# Mutational analysis of a minibinder against an ArsC family reductase

The starting design is a 68-residue, four-helix minibinder modelled against an ArsC family reductase from Alphaproteobacteria. Its first helix and the following loop lie at the centre of the interface, with the other helices contributing on either side. The structures and binding effects described here are plausible, but all are computed and none is measured.

Target sequence: MITVYGIKNCDTIKKALKWLTDQSVAHHFHDFRKDGLERQMLQGWVTELGLDVVLNKRGTTWRKLPDAEKESLTEATAIDLMLEQPAMIKRPVFDFGDHRRVGFAKKDVAEIEALLQSGL

Starting binder sequence: GPEDLFDALVDDENFDALEALYARIGSDEFERIYRRYRRIAEEDDEDDDDEYERLLRILRRFFRRYFQ

Folding the sequences together gives this model.
């Protein structure tokens, strides 16, 4: 069972969910805003993947932060930001049970597809 | 304001809503700029970060002017 984490309104999330459905892959969608978002889960992802993989710096929320705040950022304060602003978490996050993977760009789709075929 | 709406849609990556709003403007130039922005955003390639930022600033300024 694959869990997909993200934001319901995100176009990439909609595409990822449709792609899994079209592949007949069992999955569950977890919406950060509706279904909850916990510090322990984010900390686990940051530990496994690295903060630079999990933290979304492309959004306007990151770009509006004062330079001093960006320069003093720690894992703890980054997780605080992501808890307050779920759009600051990169998505989709695919949870395969034994590991997580972030992203649904062309390079990510190829790798996820290979994982799915090897598990069949 | 309109800039706040733009920022929220960008942060959520709600491309369907952005596309619908830019289609109302009816400018081929800004539709081409939007499509380039969207392609770069979807590919998540760090080499394109300067171009991403440039396109985002153009789109944000145009959104403010049109939907003010």
């Amino acid at each position: 069972m694959i869990t997909v984490y993200g934001i319901k309104n995100c176009d990439t999330i909609k595409k990822a969910l449709k792609w899994l459905t079209d592949q007949s892959v069992a999955h569950h969608f977890h919406d950060f805003r509706k279904d909850g978002l916990e510090r322990q889960m984010l900390q686990g992802w940051v530990t496994e993947l690295g903060l630079d993989v999990v933290l979304n710096k492309r959004g306007t929320t990151w770009r509006k932060l004062p330079d001093a705040e960006k320069e003093s950022l720690t894992e703890a304060t980054a997780i605080d930001l992501m808890l307050e602003q779920p759009a600051m978490i990169k998505r989709p996050v695919f949870d395969f049970g034994d590991h997580r993977r972030v992203g649904f760009a062309k390079k990510d789709v190829a790798e996820i597809e290979a994982l799915l075929q090897s598990g069949l | 304001g309109p800039e706040d709406l733009f920022d929220a849609l960008v942060d959520d990556e709600n491309f369907d809503a952005l596309e619908a709003l830019y289609a109302r403007i009816g400018s081929d130039e800004f539709e081409r700029i939007y499509r380039r922005y969207r392609r770069i955003a979807e590919e998540d390639d760090e080499d394109d970060d300067d171009e991403y930022e440039r396109l985002l600033r153009i789109l944000r300024r145009f959104f403010r002017r049109y939907f003010q």

Binder Asp11 hydrogen-bonds to target Thr60, Thr61 and Arg91, while binder Asp12 pairs with target Arg33. The target has its own Asp11, surrounded by binder Glu13, Phe15, Asp16, Arg38 and Glu42. On helix 4, binder Asp49, Tyr52 and Glu53 engage target Arg58 and Arg63. Every mutation is in the binder, and each variant is built on and compared with the best design so far, called the reference.

## N14F

Binder Asn14, in the loop after helix 1, only grazes target Asn9. If N14F is engineered into this binder, the target is predicted to find it a far looser partner. No reliable pose emerges, so the cause is uncertain, though the loop may accommodate a bulky ring poorly.

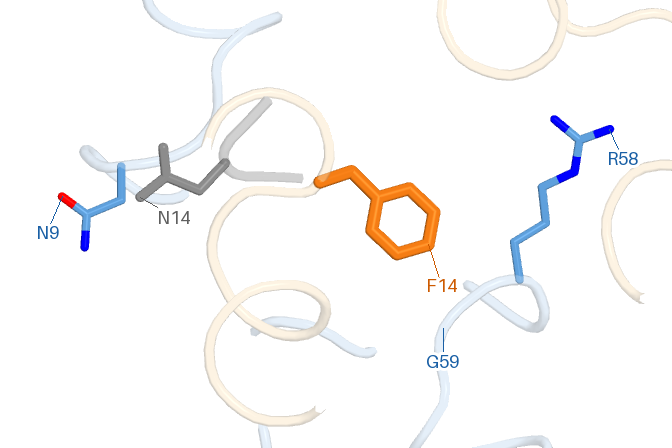
N14F laid onto the reference pose, with the old side chain in gray, the new in orange and target Asn9, Arg58 and Gly59 in blue. Only one of the repeated predictions is pictured each time, with dashes for its possible hydrogen bonds; the text follows the consensus of the predictions, so the two can differ.

## D7H

On helix 1, binder Asp7 rests against target Thr60 and forms a salt bridge with target Lys64. Introducing D7H is expected to lower binding. Histidine hydrogen-bonds to Thr60, but the salt bridge disappears, the pose shifts and binder Asp11 loses a hydrogen bond to that threonine. The charge pair probably helps position the helix.

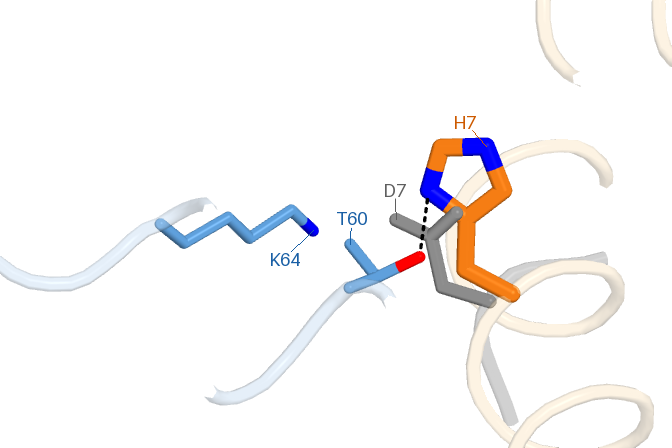
D7H beside target Thr60 and Lys64.

## L56Y

Binder Leu56, on helix 4, scarcely reaches target Thr60 and Arg63. With L56Y, the binder is expected to bind about as tightly, and the mutation is not kept. Tyrosine packs against both residues, but binder Glu53 stops packing against Arg63, suggesting that one contact is traded for another.

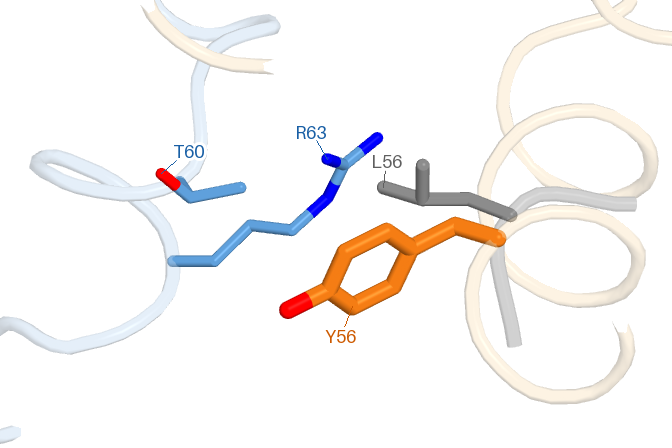
L56Y beside target Thr60 and Arg63.

## E13G

The binder's loop residue Glu13 leans on target Arg91 and shares a backbone-to-backbone hydrogen bond with target Asp11. The predicted change in binding for E13G is essentially none, so the reference stands. Glycine preserves the hydrogen bond, which suggests that the main chain does much of the work here.

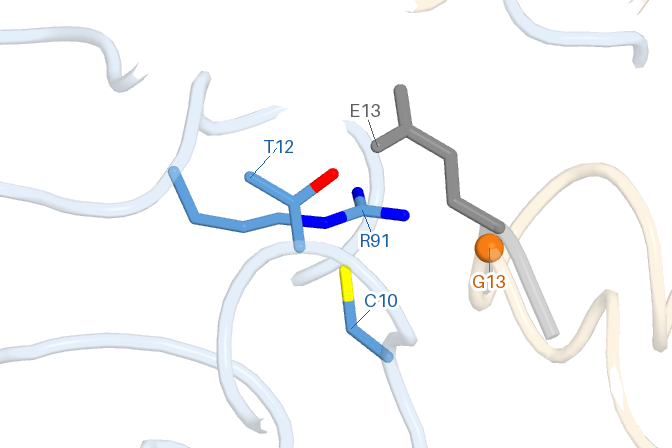
E13G with target Cys10, Thr12 and Arg91.

## F15T+E42M

Binder Phe15, on helix 2, lies against target Asp11. Binder Glu42, on helix 3, sits near the same acid and pairs with target Lys15. What F15T+E42M does is reduce predicted binding. Threonine hydrogen-bonds to target Asp11, methionine finds no lasting contact, and the pose moves. Losing either the ring or the salt bridge could be responsible.

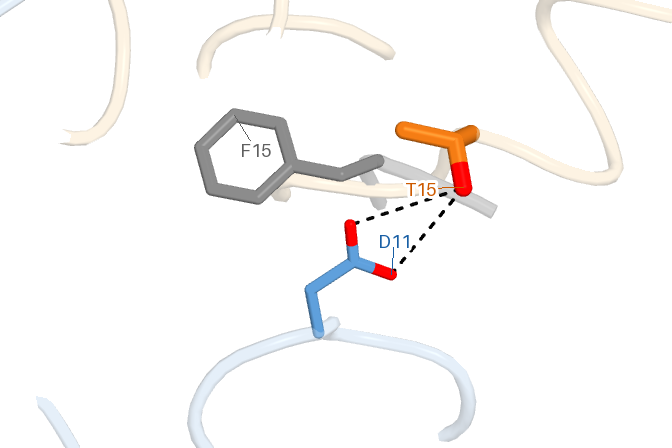
F15T near target Asp11, with the old binder laid onto the new pose.

## D16S

Binder Asp16, on helix 2, forms a salt bridge with target Lys14 but lies close to the like charge of target Asp11. After D16S, the modelled binder likely binds tighter, and this variant becomes the reference. Serine hydrogen-bonds to target Asp11 through both backbone and side chain. Replacing repulsion with hydrogen bonding apparently outweighs the lost salt bridge.

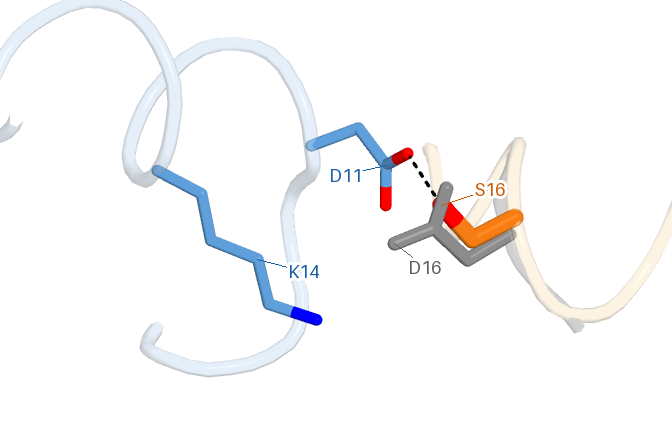
D16S with target Asp11 and Lys14.

## E13G+L56Y

Binder Glu13 still contacts target Asp11 and Arg91, while binder Leu56 brushes target Arg58 and Arg63. If E13G+L56Y is built in, the target is predicted to find the binder a looser partner. Glycine keeps the backbone bond and tyrosine meets target Thr60 and Arg63, but binder Phe15 loses its packing against target Asp11. That loss may explain why mutations individually neutral in the starting design are costly together in this one.

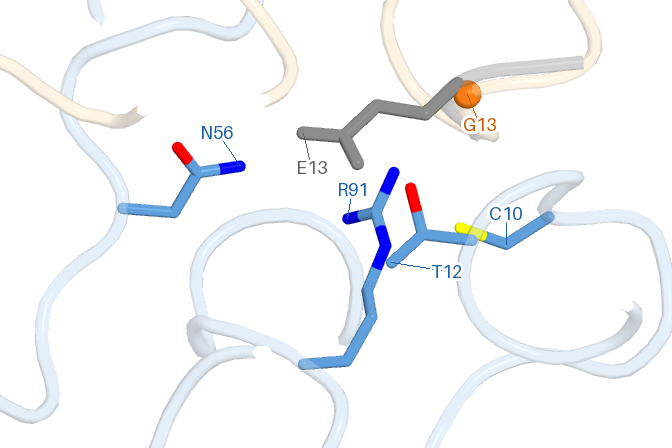
E13G among target Cys10, Thr12, Asn56 and Arg91.

## E53D

Binder Glu53 reaches from helix 4 to form a salt bridge with target Arg63. Introducing E53D lowers computed binding. Aspartate, one methylene shorter, makes no persistent target contact. The pose shifts, and binder Ser16 loses its backbone bond to target Asp11. In this background, the shorter acid seems unable to hold the arginine.

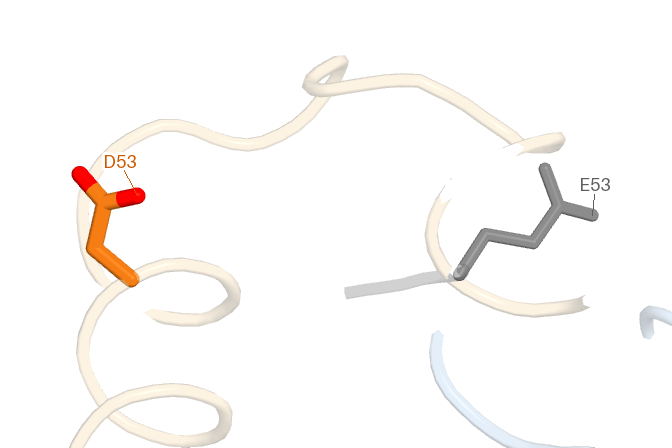
E53D, with the old binder laid onto the new pose and no target residue close enough to draw.

## E13G+L56R

Binder Glu13, which contacts target Asp11 and Arg91, is again changed together with Leu56, at the fringe of target Arg58 and Arg63. With E13G+L56R, the binder is expected to bind less tightly. The backbone bond survives and arginine rests on target Thr60, but binder Phe15 again comes away from target Asp11. That loss, or added positive charge near the target's arginines, may account for the decline.

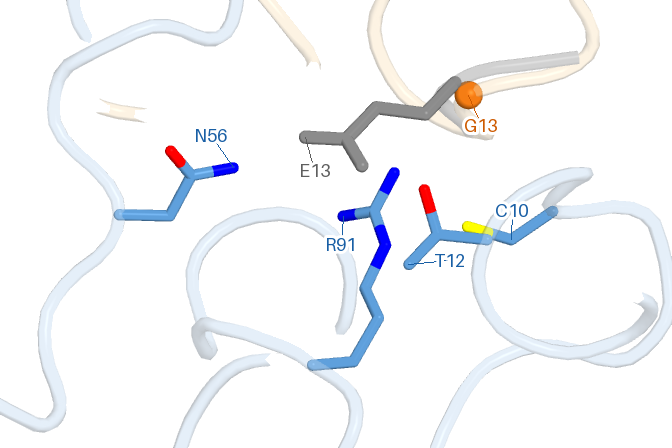
The E13G site with target Cys10, Thr12, Asn56 and Arg91.

## F15Q

The ring of binder Phe15 packs against target Asp11. The predicted change in binding for F15Q is a large decrease. The variant cannot be placed with confidence, leaving its contacts unknown. Together with the earlier threonine variant, it suggests that polar side chains cannot replace the ring, which may also support the binder's fold.

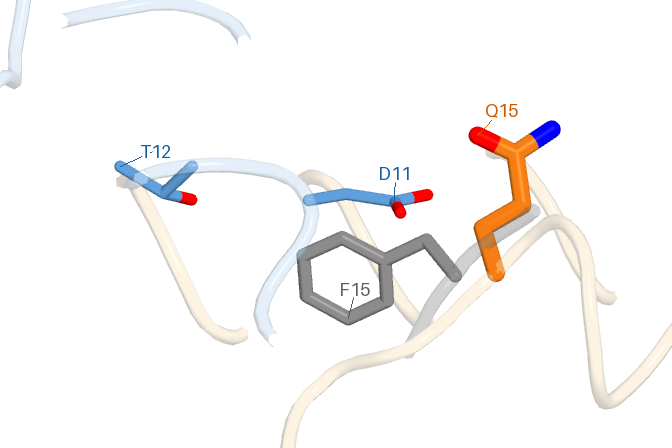
F15Q near target Asp11 and Thr12.

## V10H+E13N

Binder Val10, on helix 1, sits against target Thr60, and binder Glu13 meets target Asp11 and Arg91. The effect of V10H+E13N is to reduce modelled binding. Asparagine retains the main-chain bond. Histidine gives up the Thr60 packing and bonds to the backbone of target Arg58, while binder Tyr52 loses its own bond there. The two may compete, although neither mutation is tested alone.

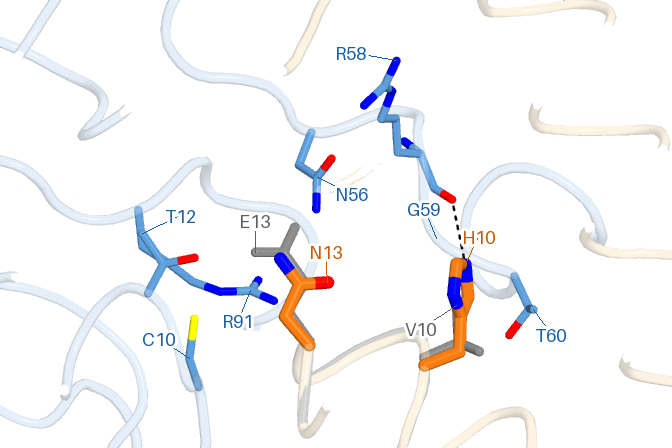
V10H and E13N with target residues including Arg58, Thr60 and Arg91.

## E42L+D44Q

In this reference, binder Glu42 only skims target Lys15 and Ala105, as the binder's loop residue Asp44 does target Arg58 and Lys90. After E42L+D44Q, the modelled binder likely binds as before, and the pair is not retained. Both replacements make only glancing contacts, consistent with peripheral positions.

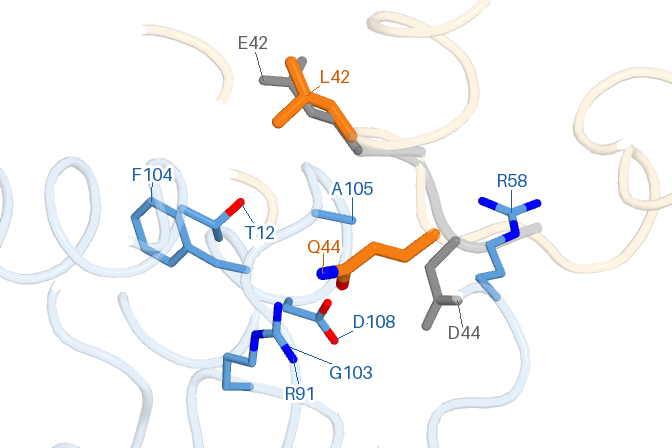
E42L and D44Q with target residues including Thr12, Arg58 and Ala105.

## F30I+E53D

Binder Phe30, on helix 3, has no stable target contact, whereas binder Glu53 pairs with target Arg63. If F30I+E53D is engineered in, the target is predicted to find the binder a tighter partner, and both mutations join D16S in the reference.

Ile30 also stays off the target, yet Asp53 now holds the salt bridge to Arg63. Binder Leu56 packs against that arginine, and binder Arg38 regains its salt bridge with target Asp11. Since E53D alone is unfavorable, F30I makes the difference, perhaps by repacking the helices so that the shorter acid can reach. Whether F30I would help by itself is unknown.

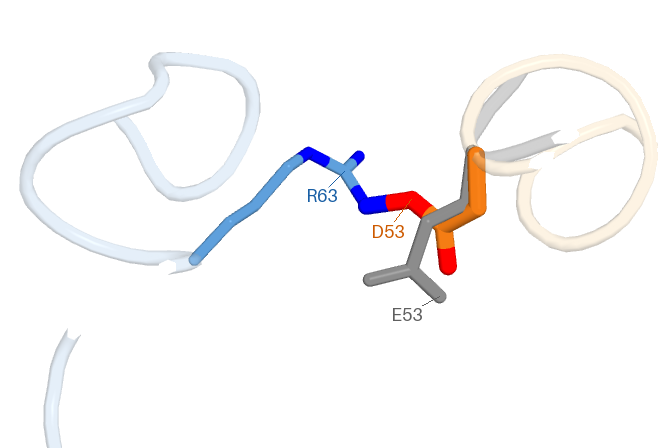
E53D beside target Arg63.

## N14F revisited

Binder Asn14 now lightly touches target Asn9 and Asp11. Introducing N14F is predicted to lower binding sharply. Again no dependable pose is found, so the intervening mutations do not appear to make the loop more tolerant of phenylalanine.

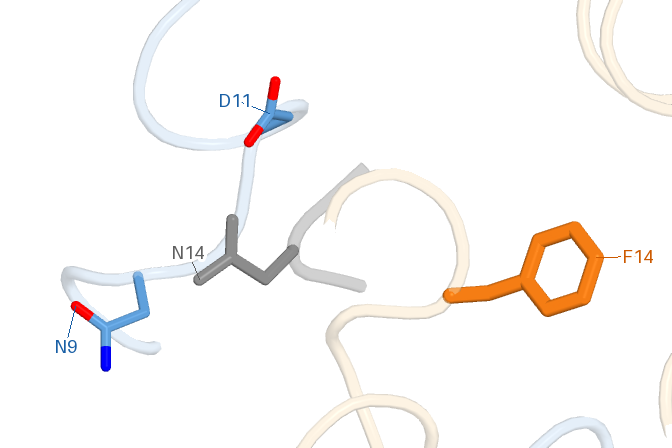
N14F laid onto the reference pose, near target Asn9 and Asp11.

## E13W+N14H

Binder Glu13 now adds a salt bridge with target Arg91 to its earlier contacts, while binder Asn14 remains at the edge of target Asn9 and Asp11. With E13W+N14H, the binder is expected to bind less tightly. Tryptophan keeps the backbone bond and covers target Cys10, Thr12 and Arg91, and histidine meets Asn9. The added packing apparently cannot offset losing the salt bridges of binder Glu13 and Arg38 and the bond from binder Ile40 to target Arg58.

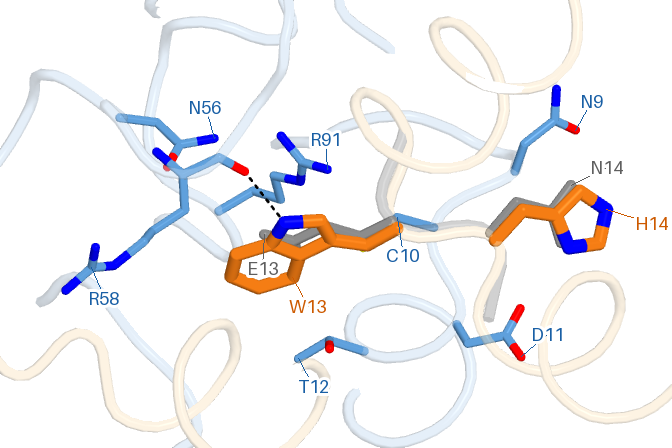
E13W and N14H with target residues including Asn9, Cys10, Thr12 and Arg91.

## E13G revisited

Binder Glu13 is changed alone, starting from its salt bridge and packing with target Arg91 and its backbone bond to target Asp11. The computed change in binding for E13G is negligible, and the reference keeps glutamate. The backbone bond persists, and a new salt bridge between binder Asp44 and target Arg58 may compensate for the one removed.

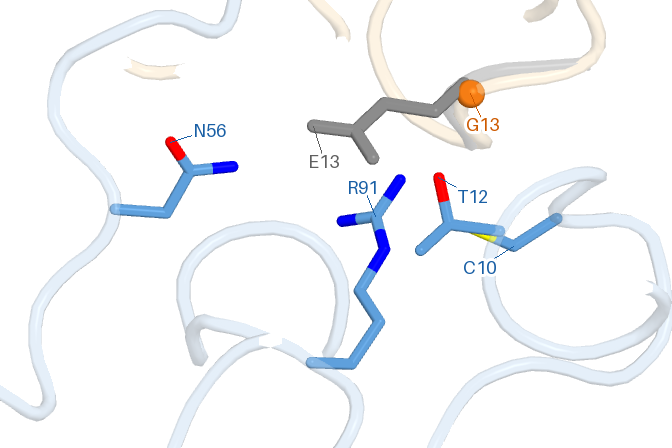
E13G near target Cys10, Thr12, Asn56 and Arg91.

## I40W

Binder Ile40, on helix 3, hydrogen-bonds through its backbone to target Arg58. What I40W does is greatly reduce predicted binding. In a shifted pose, tryptophan lies against target Thr60, Arg63 and Lys64, and its backbone bonds to Arg63 instead. Binder Val10, Glu13 and Ser16 all lose contacts, suggesting that the large ring fits only by displacing the binder.

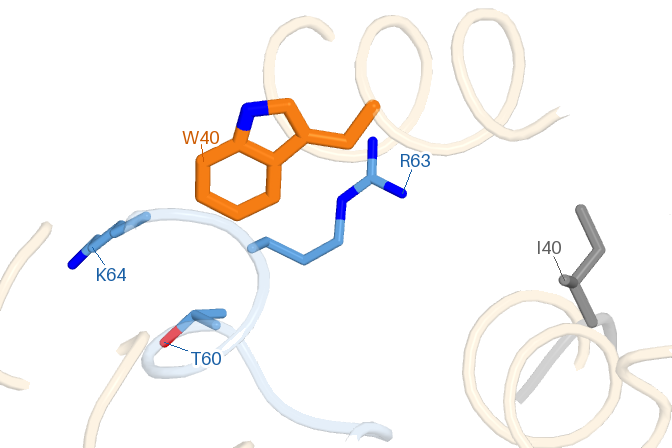
I40W with target Thr60, Arg63 and Lys64, the old binder laid onto the new pose.

## D12Q+E42F

Binder Asp12, ending helix 1, pairs with target Arg33 and bonds through its backbone to target Arg91, while binder Glu42 pairs with target Lys15. After D12Q+E42F, the modelled binder likely binds more loosely. Glutamine bonds to the backbone of target Lys8 and Asn9, and phenylalanine rests on target Asp11, Thr12 and Lys15. These contacts seem poor substitutes for the salt bridges, though the cost cannot be assigned to either mutation.

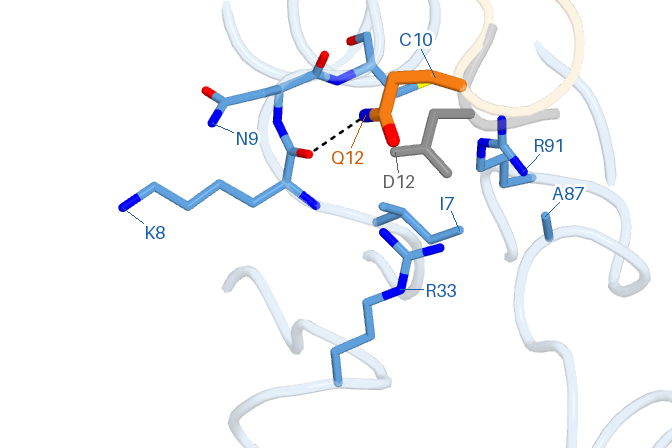
D12Q with target residues including Lys8, Asn9, Arg33 and Arg91.

## N14F+L56Y

Binder Asn14 grazes target Asn9 and Asp11, and binder Leu56 lies against target Arg63. If N14F+L56Y is introduced, the target is predicted to find the binder a looser partner. Phenylalanine here settles against Asn9 and tyrosine against target Thr60 and Arg63, but binder Tyr52 loses its bond to the backbone of target Arg58. A ring at position 14 can thus be accommodated, though the other variants suggest that it carries a cost.

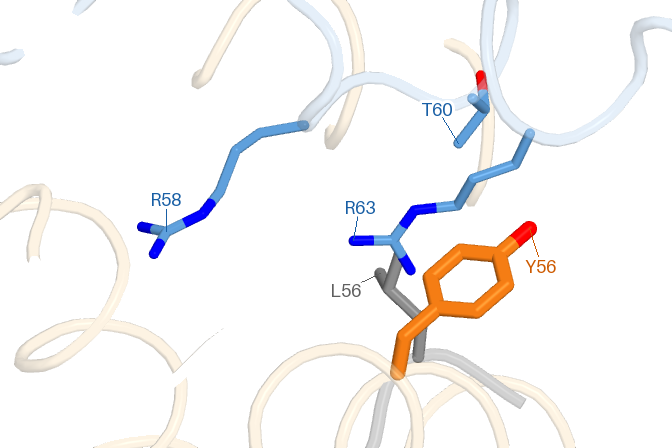
L56Y with target Arg58, Thr60 and Arg63.

## D16S+F30I+E53D and the requirements of the site

The best design overall carries D16S+F30I+E53D. It is predicted to bind far better than the starting design, and its interface is modelled with confidence.

Final binder sequence: GPEDLFDALVDDENFSALEALYARIGSDEIERIYRRYRRIAEEDDEDDDDEYDRLLRILRRFFRRYFQ

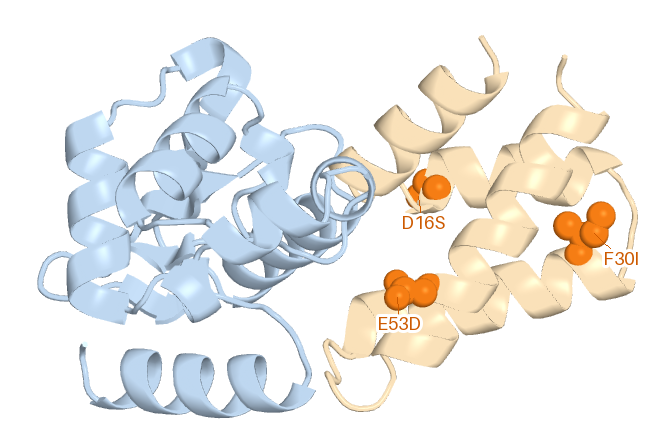
The final complex, with the target in pale blue, the binder in pale orange and side chains that differ from the start as orange spheres.

The predictions favor acidic side chains facing this largely basic site: binder Asp7, Asp12, Asp49 and Asp53 meet target Lys64, Arg33, Arg58 and Arg63, respectively. Aspartate at position 53 is favored only alongside Ile30. Binder Asp11 and Tyr52 supply central hydrogen bonds and packing, although neither is tested by mutation.

Around target Asp11, the preference is for a small, neutral hydrogen-bond donor at binder position 16, phenylalanine at 15 and the backbone bond from 13, where the side chain matters less. Binder positions 42, 44 and 56 tolerate some substitutions without predicted gain. The predictions disfavor an acid at 16, polar replacements at 15, histidine at 7, rings at 14 and tryptophan at 40, and they generally reward preserving the established polar contacts over adding bulk.